Scientist: The target is collectin-11-like from Pecten maximus, possibly a single domain of it: MTCDLGTLKWNSATVVCLDLSPYVALGYTEVCTTESVLKFVGNKVKFDVAKGSCEGDGGHLARPRTTVRWNCLKEYCFVKSREVHVWMDITDRIEEGVLLFTDNSPVPLPHYWQPGEPLASTKDSVDCVAVWSDAKQWDDLPCGNVAHYMCEIEL

The starting design is a 64-residue minibinder: MREFEGKYRILIFEDDSIRIYAKNGSAVIIEPDGEDVVSEEELEEMIRIAEEILEEAEEEAKKQ

Co-folded model of the target and the binder:
Amino acid sequence: MTCDLGTLKWNSATVVCLDLSPYVALGYTEVCTTESVLKFVGNKVKFDVAKGSCEGDGGHLARPRTTVRWNCLKEYCFVKSREVHVWMDITDRIEEGVLLFTDNSPVPLPHYWQPGEPLASTKDSVDCVAVWSDAKQWDDLPCGNVAHYMCEIEL
Amino acid sequence: MREFEGKYRILIFEDDSIRIYAKNGSAVIIEPDGEDVVSEEELEEMIRIAEEILEEAEEEAKKQ
């Protein structure tokens, strides 16, 4: 039996088998949902460098589009590296105060900001979003800062 | 989250969802259906089933 995209019901749980072999060579070894595969990159780079690296793989920075994806993604950030920022695919570069993924789709509510974030008074200096791994919550950072990052390829 | 390394890499999340990864890229995902508490015995049984699935997938791959 080949491990394909399939779904089985077992007791009070759902069991899904996936074939990640096309993605493992690129370092994509983590799964939140059956709809995408993730790679954590443990070197610090500017937001646009991280974005370009993920796009070079055929993916994008991680997008917490749903509560399920976010709840899993935040745990990977925490486990992979402690006390670090991890870039997500979220900015307000196009319009201050309006969060978009880099494909210009809106970031759905709720937003998982750390207390006191985002700072409403700063234009042009803090436009990119990262997870603080230990808090499992969002910070807004200058896009020129360096941070670790998470890439995502849609299946 | 708890992580175990063996023949397969096993991740158990705080909500008792499980990811089990084989080196060949096969993976099994187990997600509880909701709010029910999963006992350690149920968790161990889920892992055993996932390992059997992965063993079968690996054996089939060797035949090709």
């Amino acid at each position: 039996m080949t491990c394909d995209l399939g779904t089985l019901k077992w007791n009070s749980a759902t069991v899904v088998c996936l074939d990640l072999s096309p993605y493992v060579a690129l370092g994509y070894t983590e799964v939140c949902t059956t709809e995408s595969v993730l790679k954590f990159v443990g070197n610090k780079v500017k937001f646009d460098v991280a974005k370009g690296s993920c796009e070079g793989d055929g993916g994008h920075l991680a997008r917490p589009r749903t509560t399920v994806r976010w709840n899993c993604l935040k745990e990977y950030c925490f486990v992979k590296s402690r006390e670090v920022h991890v870039w997500m695919d979220i900015t307000d570069r196009i319009e201050e105060g309006v969060l978009l993924f880099t494909d210009n789709s809106p970031v759905p509510l709720p937003h998982y900001w750390q207390p006191g974030e985002p700072l409403a008074s700063t234009k042009d200096s803090v436009d990119c979003v990262a997870v603080w791994s230990d808090a499992k919550q969002w910070d807004d950072l200058p896009c020129g800062n360096v941070a670790h990052y998470m890439c995502e390829i849609e299946l | 989250m708890r992580e175990f390394e063996g023949k397969y890499r096993i991740l158990i999340f705080e909500d008792d969802s499980i990811r089990i990864y084989a080196k060949n890229g096969s993976a099994v995902i187990i997600e509880p259906d909701g709010e029910d508490v999963v006992s350690e015995e149920e968790l161990e049984e889920m892992i055993r089933i996932a390992e059997e699935i992965l063993e079968e997938a690996e054996e089939e791959a060797k035949k090709q």

Colleague: Every structure and every effect on binding here is a computational prediction, not a measurement.

Scientist: What happens when the binder's arginine 9 goes to serine and glutamate 56 to leucine?

Colleague: Predicted affinity decreases sharply. Arg9 forms a salt bridge with the target's Glu30 and a hydrogen bond to its Thr29 backbone, despite the like-charged Lys80 nearby, while Glu56 has no stable contact. The mutant cannot be placed reliably. Serine is short and uncharged, so I suspect position 9, though neither mutation is tested alone.

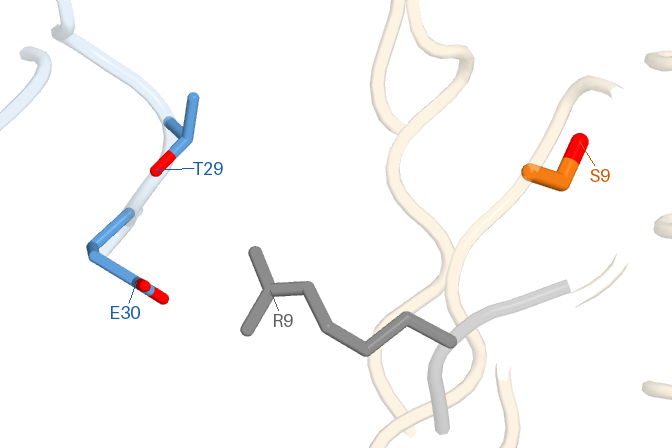
Arginine 9 to serine, overlaid on the earlier pose near target Thr29 and Glu30, with the old side chain gray, the new one orange and target residues blue. These views use one predicted model apiece and draw its polar contacts as dashes; the text goes by what most predictions agree on, which may be fewer bonds.

Scientist: And valine 28 to tyrosine?

Colleague: That is a poorer predicted binder. Val28 only grazes the target's Val15, Val16 and Cys17, and with tyrosine the binding position becomes uncertain. A large ring may not fit beside that target strand.

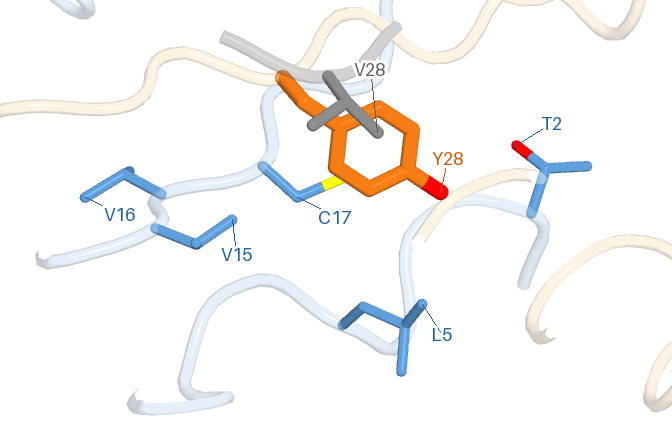
Valine 28 to tyrosine, with target Val15, Val16 and Cys17.

Scientist: What about tyrosine 21 to phenylalanine?

Colleague: Predicted affinity is about unchanged. Tyr21 rests against the target's Leu20 and Glu30 and hydrogen-bonds to Tyr76 and the Val31 backbone. Phenylalanine gives up those bonds but sits against Leu20 and Val31, suggesting the ring matters more than the hydroxyl. We keep the starting design as the parent sequence.

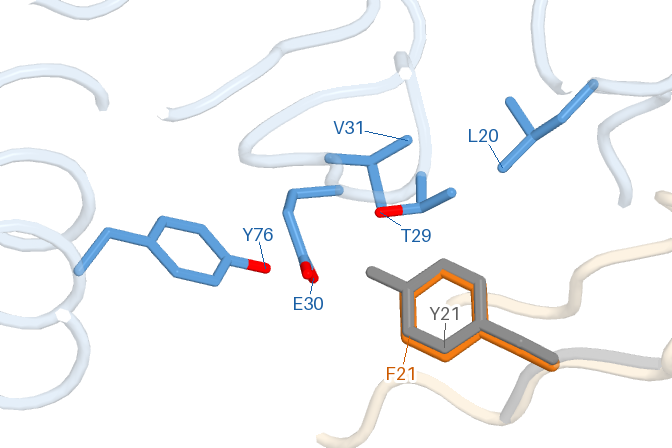
Tyrosine 21 to phenylalanine, with target Leu20, Glu30, Val31 and Tyr76.

Scientist: Take isoleucine 49 to tryptophan together with alanine 57 to glycine.

Colleague: The pair makes no real difference to predicted affinity, and is not kept. On the binder's helix, Ile49 touches the target's Trp10, whereas tryptophan meets Leu8 and Val15 instead. Glycine loses Ala57's faint contact with the target's Met1 and Cys3. It looks like one hydrophobic contact traded for another.

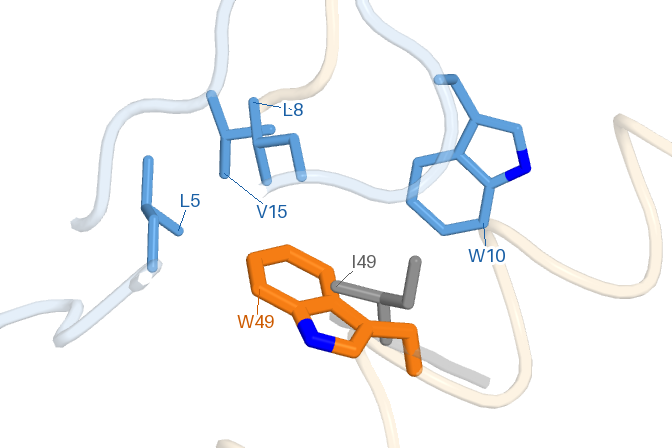
Isoleucine 49 to tryptophan, with target Leu8, Trp10 and Val15.

Scientist: How does isoleucine 30 to methionine fare?

Colleague: It is an equally good predicted binder. The longer side chain keeps the target's Val15 and reaches Trp10, while the binder's Tyr21 and Ile29 pick up target Val31 and Thr34, respectively. The added contact brings no clear benefit, so isoleucine stays.

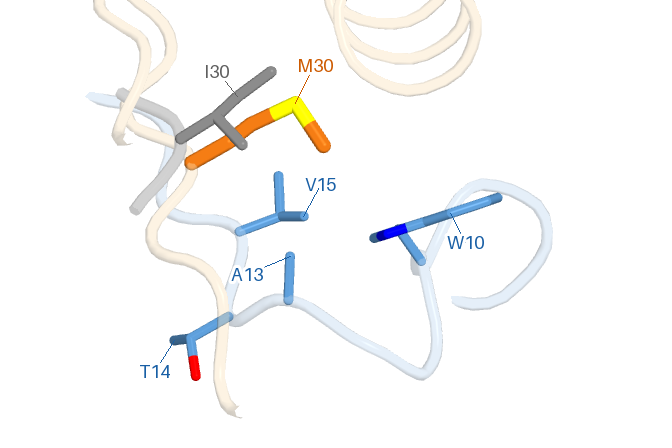
Isoleucine 30 to methionine, with target Trp10 and Val15.

Scientist: Suppose glycine 25 goes to methionine and serine 26 to tryptophan.

Colleague: Predicted affinity decreases. Gly25 pairs its backbone with the target's Leu20, and Ser26 lies against the target's Cys3. The mutant has no dependable binding mode. Glycine may permit a backbone shape that methionine resists, or tryptophan may crowd the site, but I cannot separate the two.

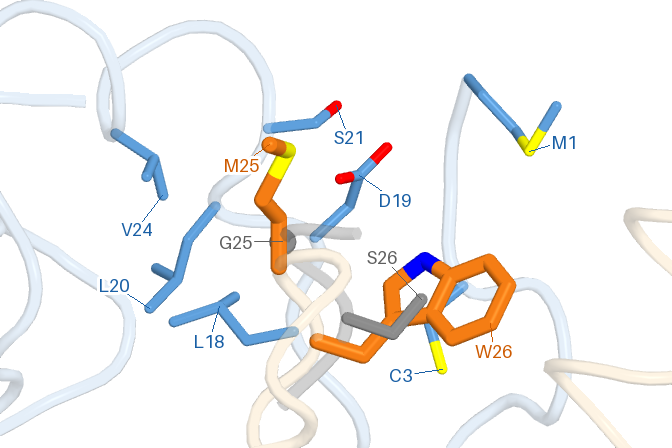
Glycine 25 to methionine and serine 26 to tryptophan, with target Cys3, Asp19 and Leu20.

Scientist: What does glutamate 14 to proline do?

Colleague: It gives a better predicted binder. Glu14, in a binder loop, has no lasting contact, while proline nestles against Glu75 on the target's helix. The binder's Ile53 also gains contact with target Cys17. Proline may stiffen the loop, and it removes a negative charge near Glu75. This mutant becomes the parent sequence.

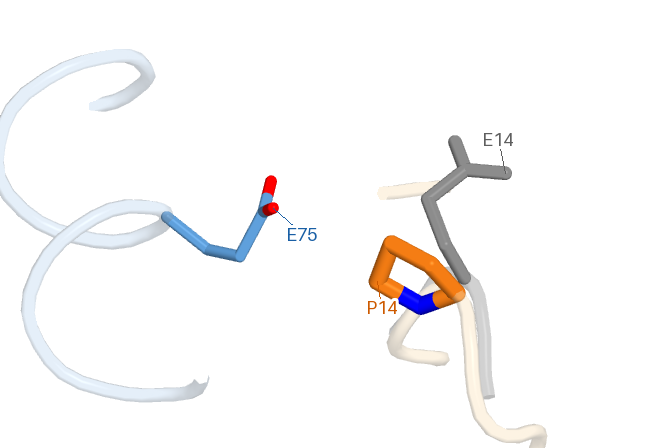
Glutamate 14 to proline, with target Glu75.

Scientist: On that background, what about leucine 11 to isoleucine with alanine 57 to phenylalanine?

Colleague: Predicted affinity decreases. Isoleucine still meets the target's Tyr76, as leucine does. Phenylalanine keeps Ala57's contact with target Cys3 and adds Cys17, but the binder's Ile53 loses Cys17. The ring may displace a neighbor, or isoleucine's branching may fit less well.

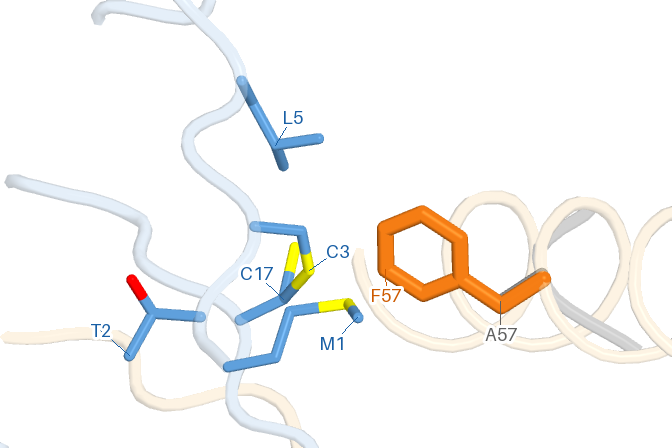
Alanine 57 to phenylalanine, with target Cys3 and Cys17.

Scientist: And alanine 27 to glutamate, plus glycine 34 to threonine?

Colleague: This mutant is a far poorer predicted binder, with no trustworthy placement on the target. Ala27 pairs its backbone with the target's Leu18 and leans on Leu20, while Gly34 just brushes Ser12. Burying a charge among leucines is probably costly, although losing a flexible loop glycine could also contribute.

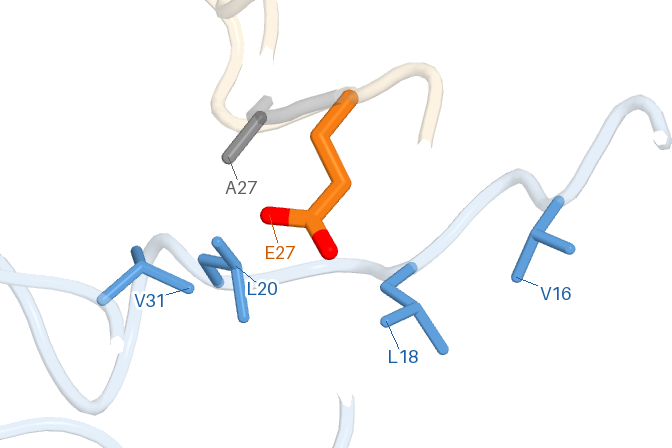
Alanine 27 to glutamate, with target Leu18, Leu20 and Val31.

Scientist: How about proline 32 to glutamate?

Colleague: Predicted affinity holds roughly level. Either residue only skims the target's Ser12 and Ala13. Next door, the binder's Asp33 loses its contact with Ala13 and its hydrogen bonds to the Ala13 backbone and Thr14, apparently at little cost. Proline remains in the parent sequence.

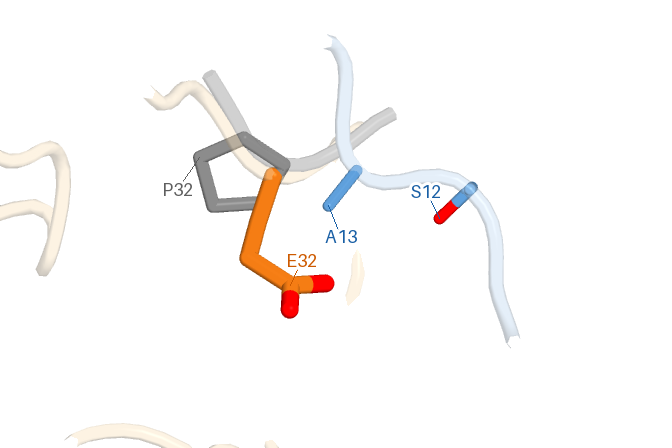
Proline 32 to glutamate, with target Ser12 and Ala13.

Scientist: What if tyrosine 21 goes to tryptophan?

Colleague: There is a large decrease in predicted affinity. Tyr21 fits among the target's Leu20, Glu30 and Val31, bonding to Tyr76 and the Val31 backbone, but with tryptophan no convincing complex emerges. Since phenylalanine is tolerated without those bonds, the likely problem is the bulk of the double ring.

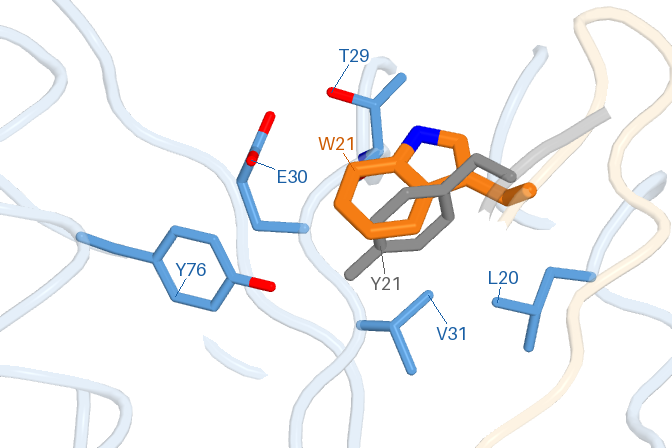
Tyrosine 21 to tryptophan, with target Leu20, Glu30, Val31 and Tyr76.

Scientist: And alanine 27 to valine?

Colleague: That is neither a better nor a poorer predicted binder, so alanine stays. Valine preserves the backbone bond to the target's Leu18 and extends the side-chain contact from Leu20 to Leu18 and Val31. The binder's Val28 gains target Cys17, but its Tyr21 loses Leu20. A small hydrophobic residue seems to suit the spot, with gains and losses perhaps cancelling.

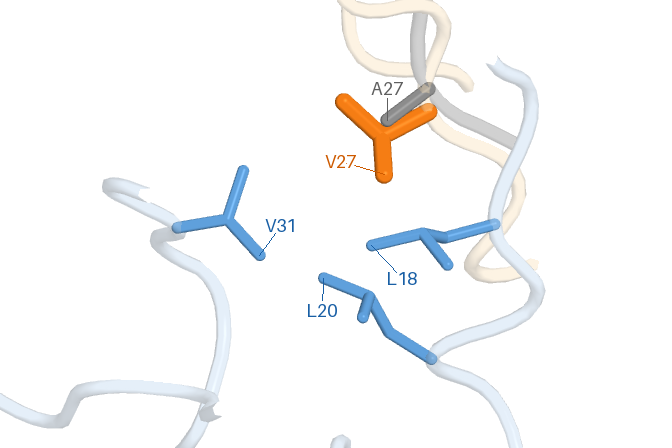
Alanine 27 to valine, with target Leu18, Leu20 and Val31.

Scientist: What comes of aspartate 33 to glutamate?

Colleague: Predicted affinity hardly moves. Asp33 makes a salt bridge with the target's Lys9 and hydrogen bonds to Thr14 and the Ala13 backbone, and it touches Ser12 and Ala13. Glutamate retains only the Ser12 contact and a backbone bond to that residue. The other interactions therefore look dispensable, though the mutation is not carried forward.

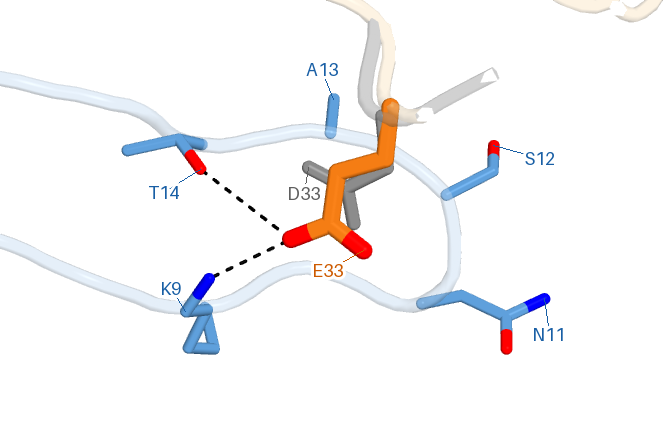
Aspartate 33 to glutamate, with target Lys9, Ser12, Ala13 and Thr14.

Scientist: Consider phenylalanine 13 to valine.

Colleague: The result is a poorer predicted binder. Phe13 covers Cys72, Glu75 and Tyr76 on the target's helix, and valine holds none of them. The binder's Tyr21 also loses its bond to Tyr76, and Asp33 its links to Lys9 and the Ala13 backbone, although Glu42 gains target Trp10. The ring seems to anchor this side of the interface.

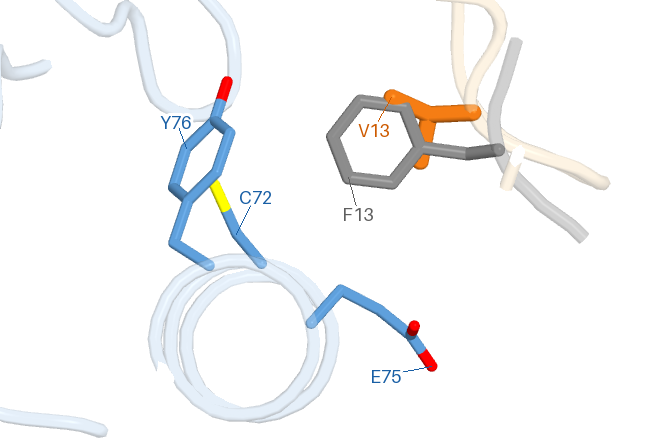
Phenylalanine 13 to valine, with target Cys72, Glu75 and Tyr76.

Scientist: What about serine 26 to methionine with glutamate 31 to threonine?

Colleague: Predicted affinity increases, making this the new parent sequence. Where serine touches the target's Cys3, methionine lies along Leu18 and Asp19. Threonine keeps Glu31's backbone bond to target Thr14. The binder's Arg19 loses its bond to the Cys32 backbone, and Ile53 loses Cys17. Methionine's reach or threonine's preference for strands could explain the gain, but neither is isolated.

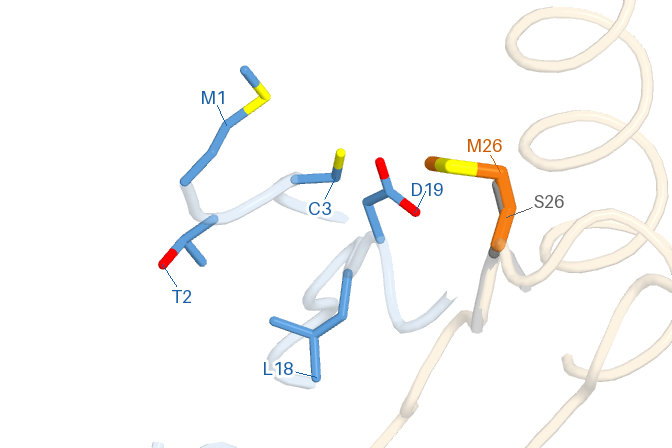
Serine 26 to methionine, with target Cys3, Leu18 and Asp19.

Scientist: And leucine 11 to tyrosine, alongside isoleucine 30 to serine?

Colleague: Predicted affinity decreases steeply, and the binder's position is no longer well defined. In the parent sequence, Leu11 presses against the target's Tyr76 and Ile30 against Val15. Tyrosine may overfill the first site, while serine strips hydrophobic surface from the second. Either could be responsible.

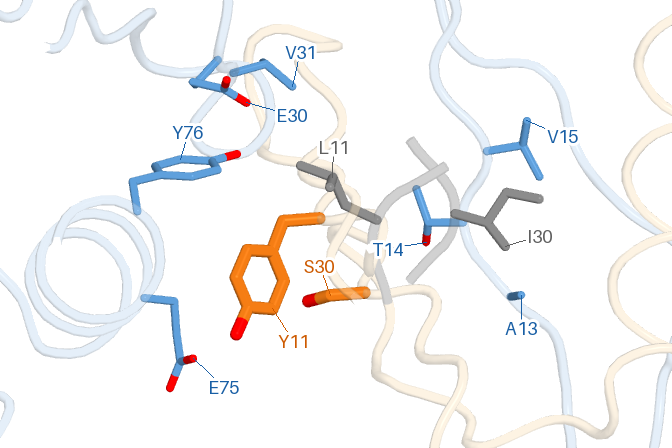
Leucine 11 to tyrosine and isoleucine 30 to serine, overlaid on the earlier pose near target Val15 and Tyr76.

Scientist: How does glutamate 42 to arginine turn out?

Colleague: It is a better predicted binder and becomes the parent sequence. Glu42, on the binder's helix, has no consistent partner, whereas arginine hydrogen-bonds to the backbone of the target's Asn11 and Ser12. Arginine can donate to backbone carbonyls, which glutamate cannot, and that plausibly explains the gain. The binder's Arg19 also recovers its bond to Cys32, while Met26 loses Leu18.

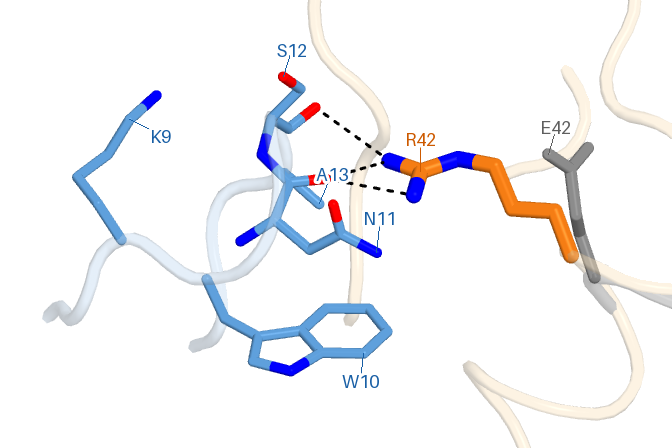
Glutamate 42 to arginine, with target Asn11 and Ser12.

Scientist: What does proline 32 to glutamate do in this background?

Colleague: Here predicted affinity decreases. Glutamate turns proline's glancing contact into a hydrogen bond with the target's Ser12, and the binder's Val28 and Arg42 gain Cys17 and Trp10, respectively. Across the interface, though, the binder's Met1 and Phe13 lose target Glu75, and Arg9 moves away from Lys80. The binder may be shifting, but the contacts do not clearly explain why a previously neutral mutation now hurts.

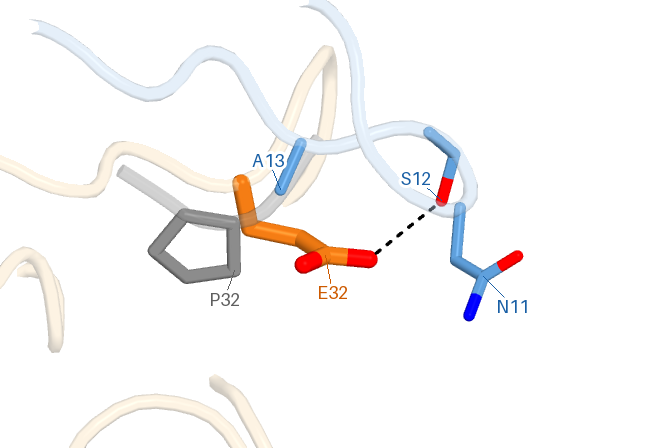
Proline 32 to glutamate, with target Asn11, Ser12 and Ala13.

Scientist: Which design is best overall?

Colleague: The one with glutamate 14 to proline, serine 26 to methionine, glutamate 31 to threonine and glutamate 42 to arginine. It is a far better predicted binder than the start, with a confidently modelled interface: MREFEGKYRILIFPDDSIRIYAKNGMAVIITPDGEDVVSEERLEEMIRIAEEILEEAEEEAKKQ

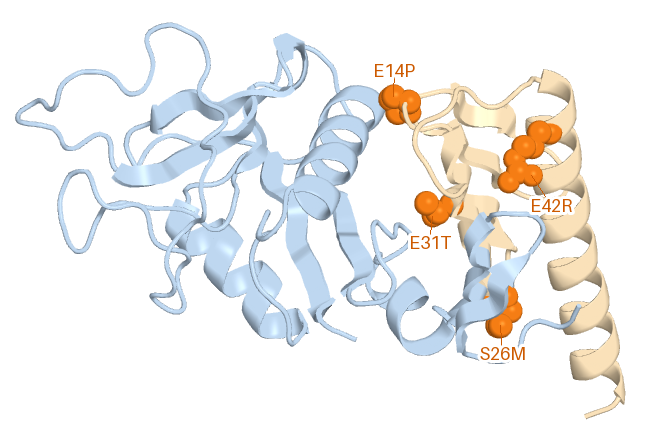
The final complex, with the target pale blue, the binder pale orange and side chains that differ from the start as orange spheres.

Scientist: So what does this target want from a binder?

Colleague: The predictions favor a paired strand with well-fitted side chains around it. The binder's Gly25, Ala27, Ile29, Thr31 and Asp33 make backbone bonds along the target from Leu20 to Ser12. Along that strand, they favor alanine or valine at 27, isoleucine or methionine at 30, and Met26 together with Thr31.

Against the target's helix, the preferred set is Leu11, the Phe13 ring and Pro14, with tyrosine or phenylalanine at 21 beside the target's Leu20 and Val31. The binder's Glu45, Met46 and Ile49 cover target Trp10. Its arginines supply polar links: Arg9 to Thr29 and Glu30, Arg19 to the backbone of Val31 and Cys32, and Arg42 to that of Asn11 and Ser12.

The predictions argue against tryptophan at 21, tyrosine at 28, shrinking Phe13, and glutamate at 32 in the final background. With less certainty, since these mutations come in pairs, they also discourage losing Arg9 or Gly25, replacing Leu11, charge at 27, serine at 30 and large rings at 26 or 57. Extra contacts alone often leave predicted affinity no higher.